The surface this nanobody covers has two parts: a stretch of helices carrying acidic and hydrophobic side chains, and the β-strands that run beside them. It belongs to an antibiotic biosynthesis monooxygenase from Actinomycetota.

Target sequence: MTVVLAVTWVAREGEGDAVAALLRQLMPLSRAEPGCLQYDAHRDPEEPNTFFLFERYADDDALDAHSGSDYFRELVLGQALPLLASRQRTTLTPLT

Starting nanobody: QVQLVESGGGLVQAGGSLRLSCAASGFVSRIFATGWYRQAPGKEREFVAAIVRAGGTTYYADSVKGRFTISRDNAKNTVYLQMNSLKPEDTAVYYCAVDLNGSITDAEGYDYWGQGTQVTVSS

This is the structural model for those sequences.
Amino acid sequence: MTVVLAVTWVAREGEGDAVAALLRQLMPLSRAEPGCLQYDAHRDPEEPNTFFLFERYADDDALDAHSGSDYFRELVLGQALPLLASRQRTTLTPLT
Amino acid sequence: QVQLVESGGGLVQAGGSLRLSCAASGFVSRIFATGWYRQAPGKEREFVAAIVRAGGTTYYADSVKGRFTISRDNAKNTVYLQMNSLKPEDTAVYYCAVDLNGSITDAEGYDYWGQGTQVTVSS
């Protein structure tokens, strides 16, 4: 079953551009994964430290492949998370 | 929903070892990380260790680095905390918790908590 994530990242004060740069790296890497069906990052034009990510994976194993990748460990866990003031990840099921 | 069952607490002499277990059930594929926190009487709950479910990256509080090891067995949906070289200061109720959002060390971001297991280290 397709796994859908709605994710909000809020960068720490002064870190918005650094987070945007990391997301620009993450999008093509994520989209190259066979099980990643969609990975789109967005920046709020009125709250420039706030980003919204919409992600879709073929199944739970595909999400685990994304989250367990070397680039996720390096870019998300190692670089992005320390720059965030908050993060919320909502797991959704598609309406059919 | 995720349900957590902790085990492995007890009484041990200083210098000894214990292994805590946290078995998860329910929607376990949604877990981002599993963590251990502890609370001594009259103190705030403090972070001990966490492990990211996918990939297995680990995090430790400075007070336990080199003595405690967190690990997981994803086939059993179980996370372990191996506690070596225990000190009286490690005496606390230990809680496992699951993080759906990627909070890692921030207790306020953990979504489901176990009941706690007592660890007592005698001198």

Numbering runs sequentially along each chain, with no antibody scheme. All structures and binding effects described here come from computation, not experiment.

At the start, the binder's Arg30 (CDR1) and Arg53 (CDR2) form salt bridges with the target's Asp60 and Asp64, respectively. The binder's Phe32 lies against the target's Phe72, Leu77 and Arg89, while CDR3 hydrogen-bonds to the strand bearing Arg87 and Arg89. Each round makes swaps in the working design, the best nanobody so far, and is compared with it.

## Round 1: T57V and Y59F

Together, T57V and Y59F in CDR2 rank worse. Both swaps remove a hydroxyl. Val57 keeps threonine's contact with the target's Leu77 and adds Arg73, while position 59 trades a glancing touch on Leu77 for one on Leu81. The binder's Asn101 loses its backbone hydrogen bond to the target's Arg87. Neither swap can be blamed alone, and both are dropped.

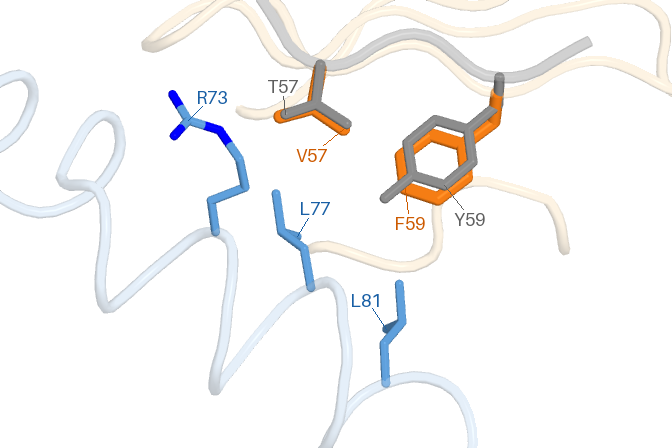
T57V and Y59F beside the target's Arg73, Leu77 and Leu81, with old side chains gray, new ones orange and target residues blue. Throughout, dashed lines are the polar contacts of just the one model drawn; the text follows the consensus of the predictions, so the two can differ.

## Round 2: R53K

R53K in CDR2 ranks worse. Arginine forms a salt bridge with the target's Asp64, which lysine only grazes, and the binder's Asn101 loses contacts with the target's Arg87 and Gln88. Positive charge alone seems insufficient: arginine's longer reach and broad guanidinium group probably matter.

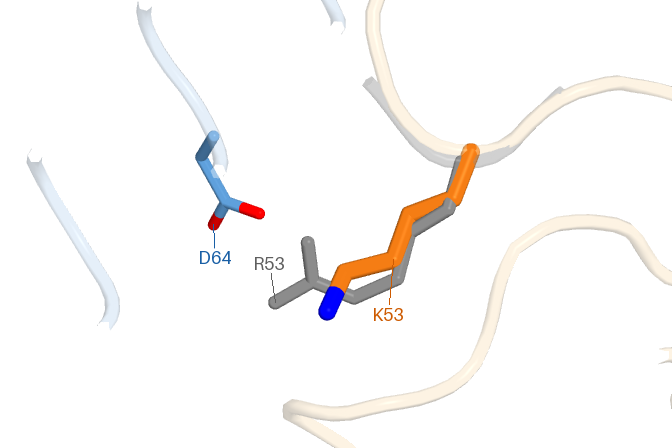
R53K near the target's Asp64.

## Round 3: Y59V and N101E

With Y59V and N101E, the design ranks far worse. Tyr59 only brushes the target's Leu77, but Asn101 in CDR3 hydrogen-bonds to the target's Arg87 and the backbone of Arg89. Glutamate lacks asparagine's side-chain donor, a possible cause. However, the variant has no reliable pose, and the two swaps cannot be separated.

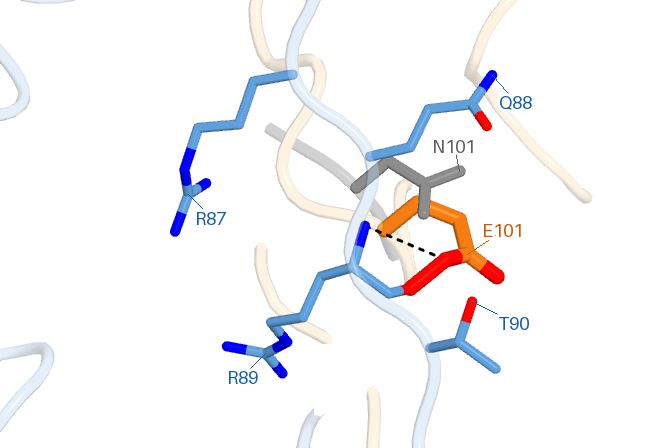
N101E with the target's Arg87, Gln88, Arg89 and Thr90.

## Round 4: G55D

G55D ranks far worse. Gly55 in CDR2 lies at the edge of contact with the target's Gly68, and the aspartate variant cannot be placed with confidence. The loop may need glycine's backbone freedom, or a carboxylate may be unwelcome near the acidic helix.

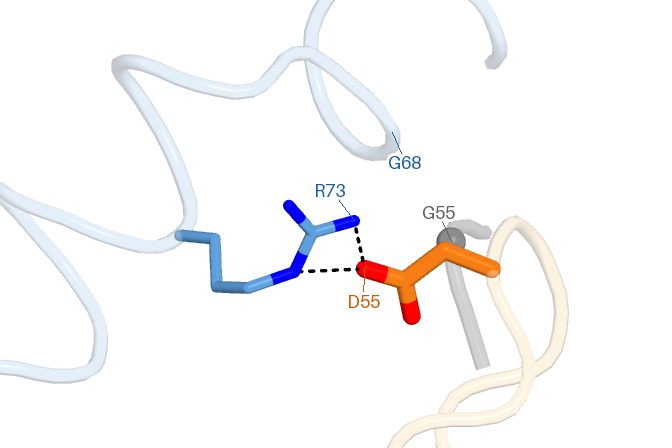
G55D near the target's Gly68 and Arg73.

## Round 5: Y59W and G102Y

Combining Y59W and G102Y gives a design that ranks far worse. Both enlarge residues that hardly meet the target: Tyr59 near its Leu77, and Gly102 of CDR3 near its Leu81 and Arg87. Crowding is plausible, but there is no dependable pose to show it.

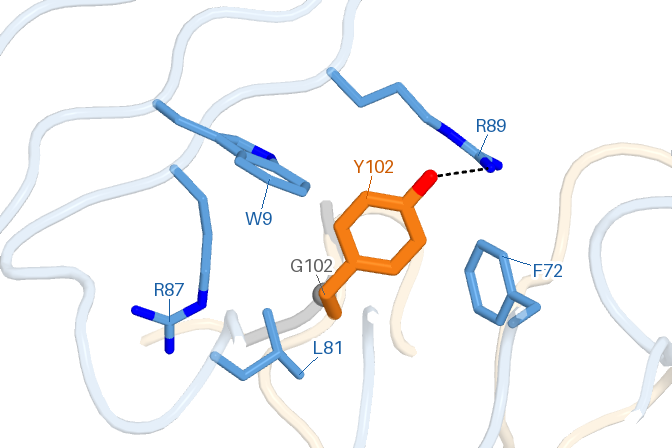
G102Y among the target's Trp9, Phe72, Leu81, Arg87 and Arg89.

## Round 6: A54Q

A54Q in CDR2 ranks worse. Alanine rests against the target's Asp64 and Ser67, whereas glutamine reaches to Leu63. The binder's Gly55 gains a backbone hydrogen bond to Asp64, but Arg53 loses its salt bridge there and Arg30 leaves the target's Thr91. The longer side chain seems to displace more valuable contacts than it makes.

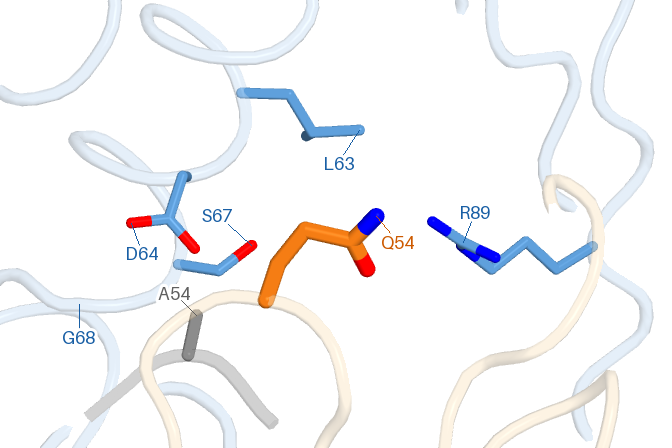
A54Q beside the target's Leu63, Asp64, Ser67, Gly68 and Arg89.

## Round 7: S29M

After S29M in CDR1, the design ranks far worse. Serine just reaches the target's Asp60, and the methionine variant has no trustworthy pose. A long nonpolar chain may fit poorly beside that carboxylate, although so slight an original contact explains little.

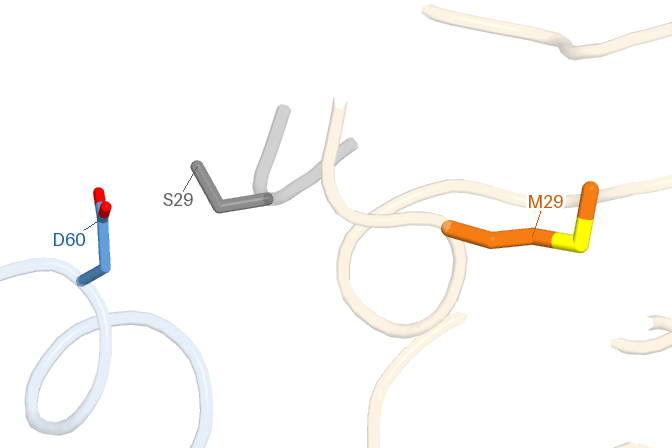
S29M laid onto the earlier design's pose, next to the target's Asp60.

## Round 8: S103R

S103R in CDR3 ranks better and enters the working design. Serine has no consistent contact with the target, while arginine extends to lie against its Ser86 and Arg87. That added packing may outweigh two apparent costs: Arg103 comes near the target's similarly charged Arg12, and the binder's Asn101 loses its backbone hydrogen bond to Arg87.

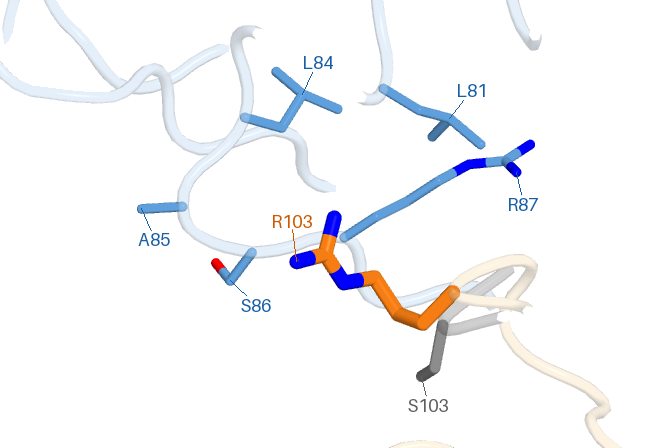
S103R with the target's Leu81, Leu84, Ala85, Ser86 and Arg87.

## Round 9: G102Y

On its own, G102Y ranks far worse. Where glycine makes only slight contact, tyrosine presses against the target's Leu81, Arg87 and Arg89 and forms a backbone hydrogen bond to Arg87. Meanwhile the binder's Arg103 comes off Arg87. More contact need not mean a better design, and CDR3 may depend on glycine's small size or flexibility.

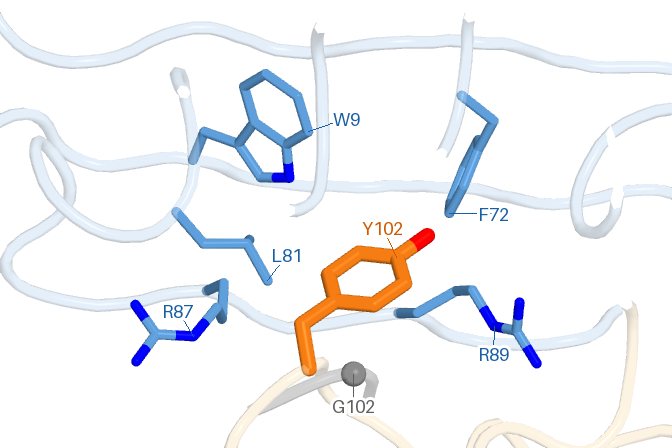
G102Y surrounded by the target's Trp9, Phe72, Leu81, Arg87 and Arg89.

## Round 10: R30S and A54G

The pair R30S and A54G ranks better, and both swaps are carried forward. Going into this round, Arg30 only rests on the target's Thr91. Serine keeps that contact and makes a backbone hydrogen bond to Arg89. Gly54 merely skims the target's Asp64 and Gly68, where alanine lay against Asp64 and Ser67.

The pose shifts. The binder's Phe27 now meets the target's Thr91, and Ser29 touches Val3 and hydrogen-bonds to Asp60. In CDR3, Asn101 and Arg103 lose their packing against the target's Gln88 and Arg87, respectively. The smaller residues may let CDR1 settle closer, but the credit belongs to the pair.

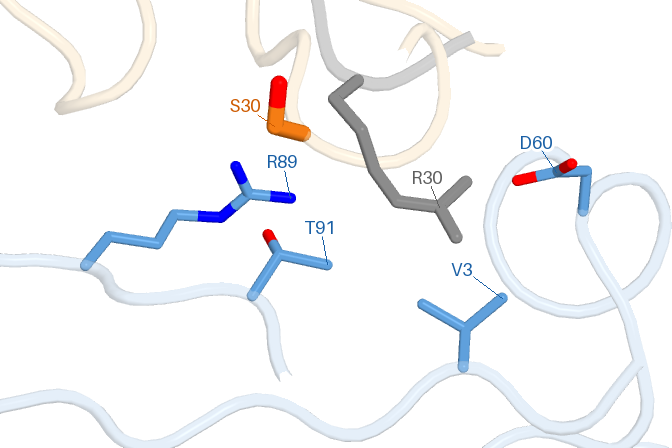
R30S with the target's Val3, Asp60, Arg89 and Thr91.

## Round 11: R53I

R53I ranks far worse. In the working design, Arg53 now bridges both Asp60 and Asp64 of the target and lies against Leu63, despite the nearby positive charge of Arg89. Isoleucine only brushes Asp64 and Ser67. Other contacts go too, including the binder's Ser29 hydrogen bond to Asp60 and a salt bridge from its framework Arg72 to Asp64. Arg53 appears to hold a wider network in place.

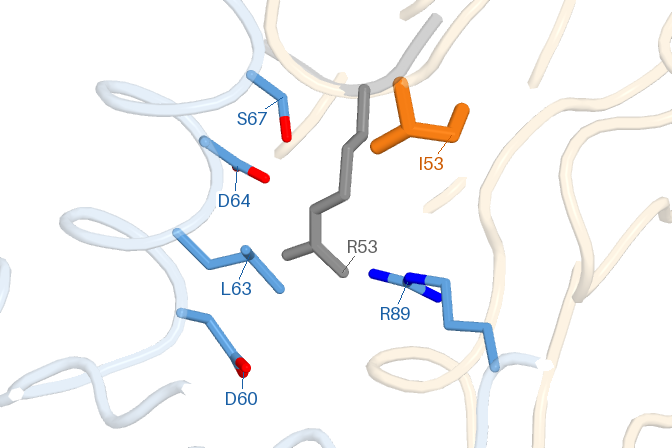
R53I facing the target's Asp60, Leu63, Asp64, Ser67 and Arg89.

## Round 12: S30G and Y59S

S30G with Y59S ranks far worse. Gly30 keeps the backbone hydrogen bond to the target's Arg89 but no longer rests on Thr91, and Ser59 gives up tyrosine's light touch on Leu77. The binder's Thr57 also leaves the target's Arg73, and Asn101 loses its backbone bond to Arg87, which had re-formed. Either truncation could be responsible.

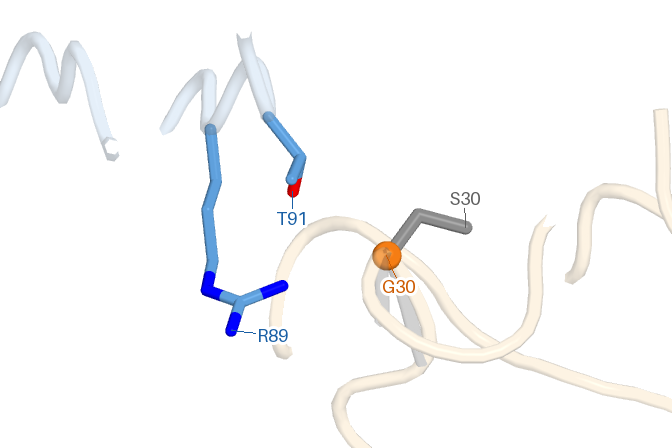
S30G beside the target's Arg89 and Thr91.

## Round 13: S30N

The design carrying S30N ranks far worse. Asparagine retains the backbone bond to the target's Arg89 and replaces packing on Thr91 with a hydrogen bond. The binder's Asn101 regains the target's Gln88, while Ser29 loses Val3. CDR1 may sit less well, but these modest changes do not account for so large a drop.

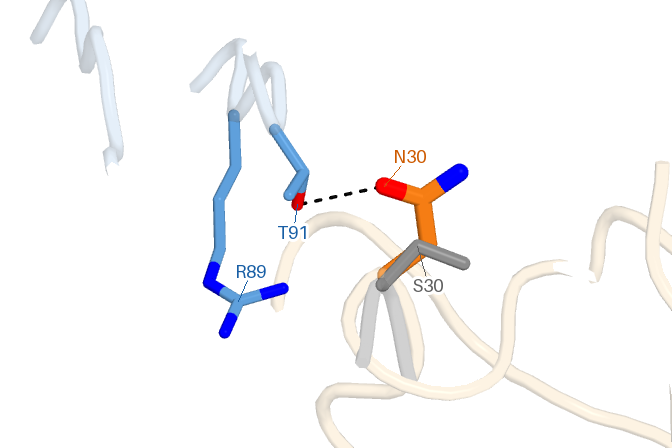
S30N next to the target's Arg89 and Thr91.

## Round 14: S30Q

S30Q ranks about the same, so serine stays. Glutamine reproduces both of serine's contacts, the backbone bond to the target's Arg89 and the packing on Thr91. Small size is therefore not essential here, and preserving those two contacts may matter more.

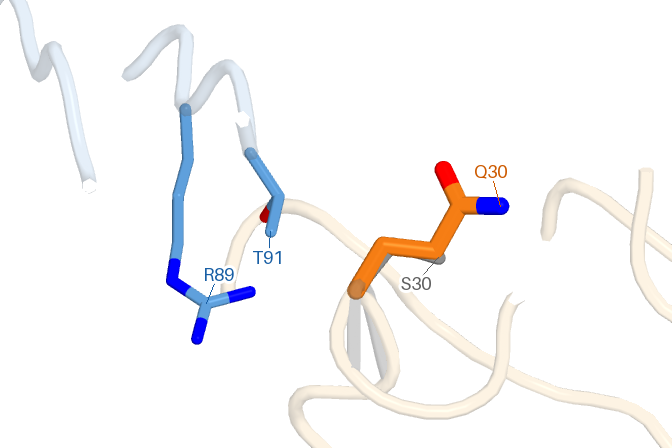
S30Q with the target's Arg89 and Thr91.

## Round 15: F27Y and G102D

F27Y plus G102D ranks far worse. Tyr27 in CDR1 rests on the target's Thr91 as phenylalanine does. Asp102 turns glycine's faint contact into packing and a backbone hydrogen bond with the target's Arg87, while the binder's Ser29 loses Val3. The earlier G102Y result casts suspicion on replacing the glycine, though this pair cannot settle the question.

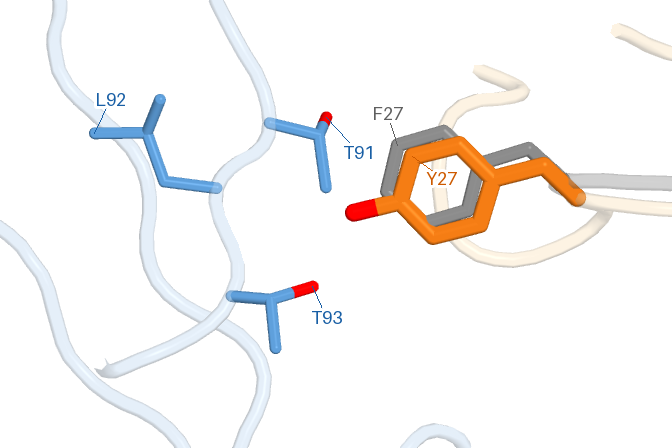
F27Y near the target's Thr91, Leu92 and Thr93.

## Round 16: S29N and I31L

With S29N and I31L in CDR1, the design ranks far worse. Ser29 fits against the target's Val3 and hydrogen-bonds to Asp60, whereas Ile31 scarcely reaches Arg89. The variant yields no reliable pose. As with methionine, a larger residue at 29 may not fit, but leucine could also disturb the loop.

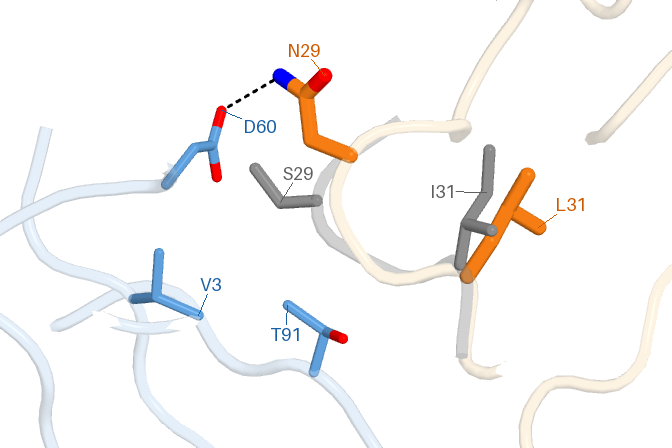
S29N and I31L with the target's Val3, Asp60 and Thr91.

## Round 17: R53T

R53T ranks far worse. Threonine only grazes the target's Asp64 and Ser67, giving up both of arginine's salt bridges and its contact with Leu63. The binder's Ser29 loses Val3 and Asp60, and its Arg72 loses Asp64. A short polar side chain seems no more able than isoleucine to span the two aspartates.

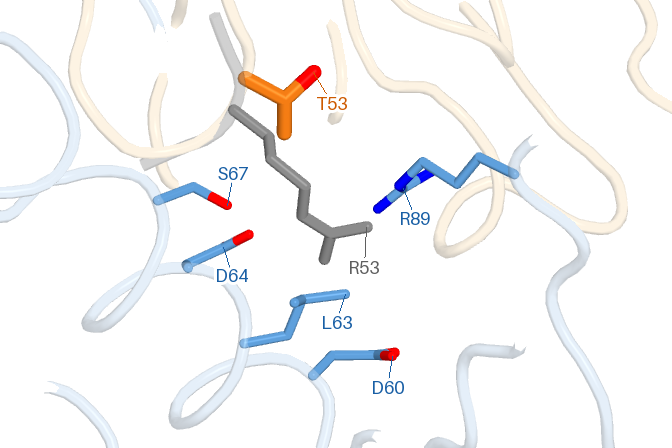
R53T opposite the target's Asp60, Leu63, Asp64, Ser67 and Arg89.

## The resulting design and its lessons

The best design carries R30S, A54G and S103R. It ranks far better than the start, and its interface is predicted with confidence.

Final nanobody: QVQLVESGGGLVQAGGSLRLSCAASGFVSSIFATGWYRQAPGKEREFVAAIVRGGGTTYYADSVKGRFTISRDNAKNTVYLQMNSLKPEDTAVYYCAVDLNGRITDAEGYDYWGQGTQVTVSS

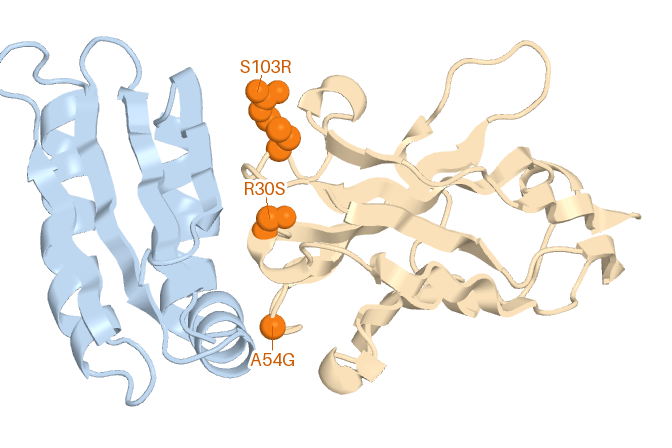
The whole final complex, with the target pale blue, the binder pale orange and side chains that differ from the start as orange spheres.

On the helices, the predictions favor arginine at binder position 53, spanning the target's Asp60 and Asp64, supported by the framework's Arg72. Lysine, isoleucine and threonine all rank worse there. The binder's Phe32, Val52 and Thr57 cover the target's Leu77, with Phe32 also reaching Phe72. This suggests a need for nonpolar surface, although positions 32 and 52 are never varied.

Along the strands, the models favor hydrogen bonds from binder positions 30, 100 and 101 to the target's Arg87 and Arg89. Serine or glutamine suits position 30, resting beside the binder's Phe27 on the target's Thr91, while asparagine does not. Ser29 offers a small hydroxyl-bearing side chain between the target's Val3 and Asp60. Arginine is preferred to serine at binder position 103, though its packing does not persist in the final pose.

The predictions also favor leaving room in the loops, with glycine or alanine at 54 and glycine at 55 and 102. Avoid enlarging these positions or Ser29, even when that adds contacts. Keeping Tyr59 is prudent, since every design replacing it ranks worse, although each also carries a second swap.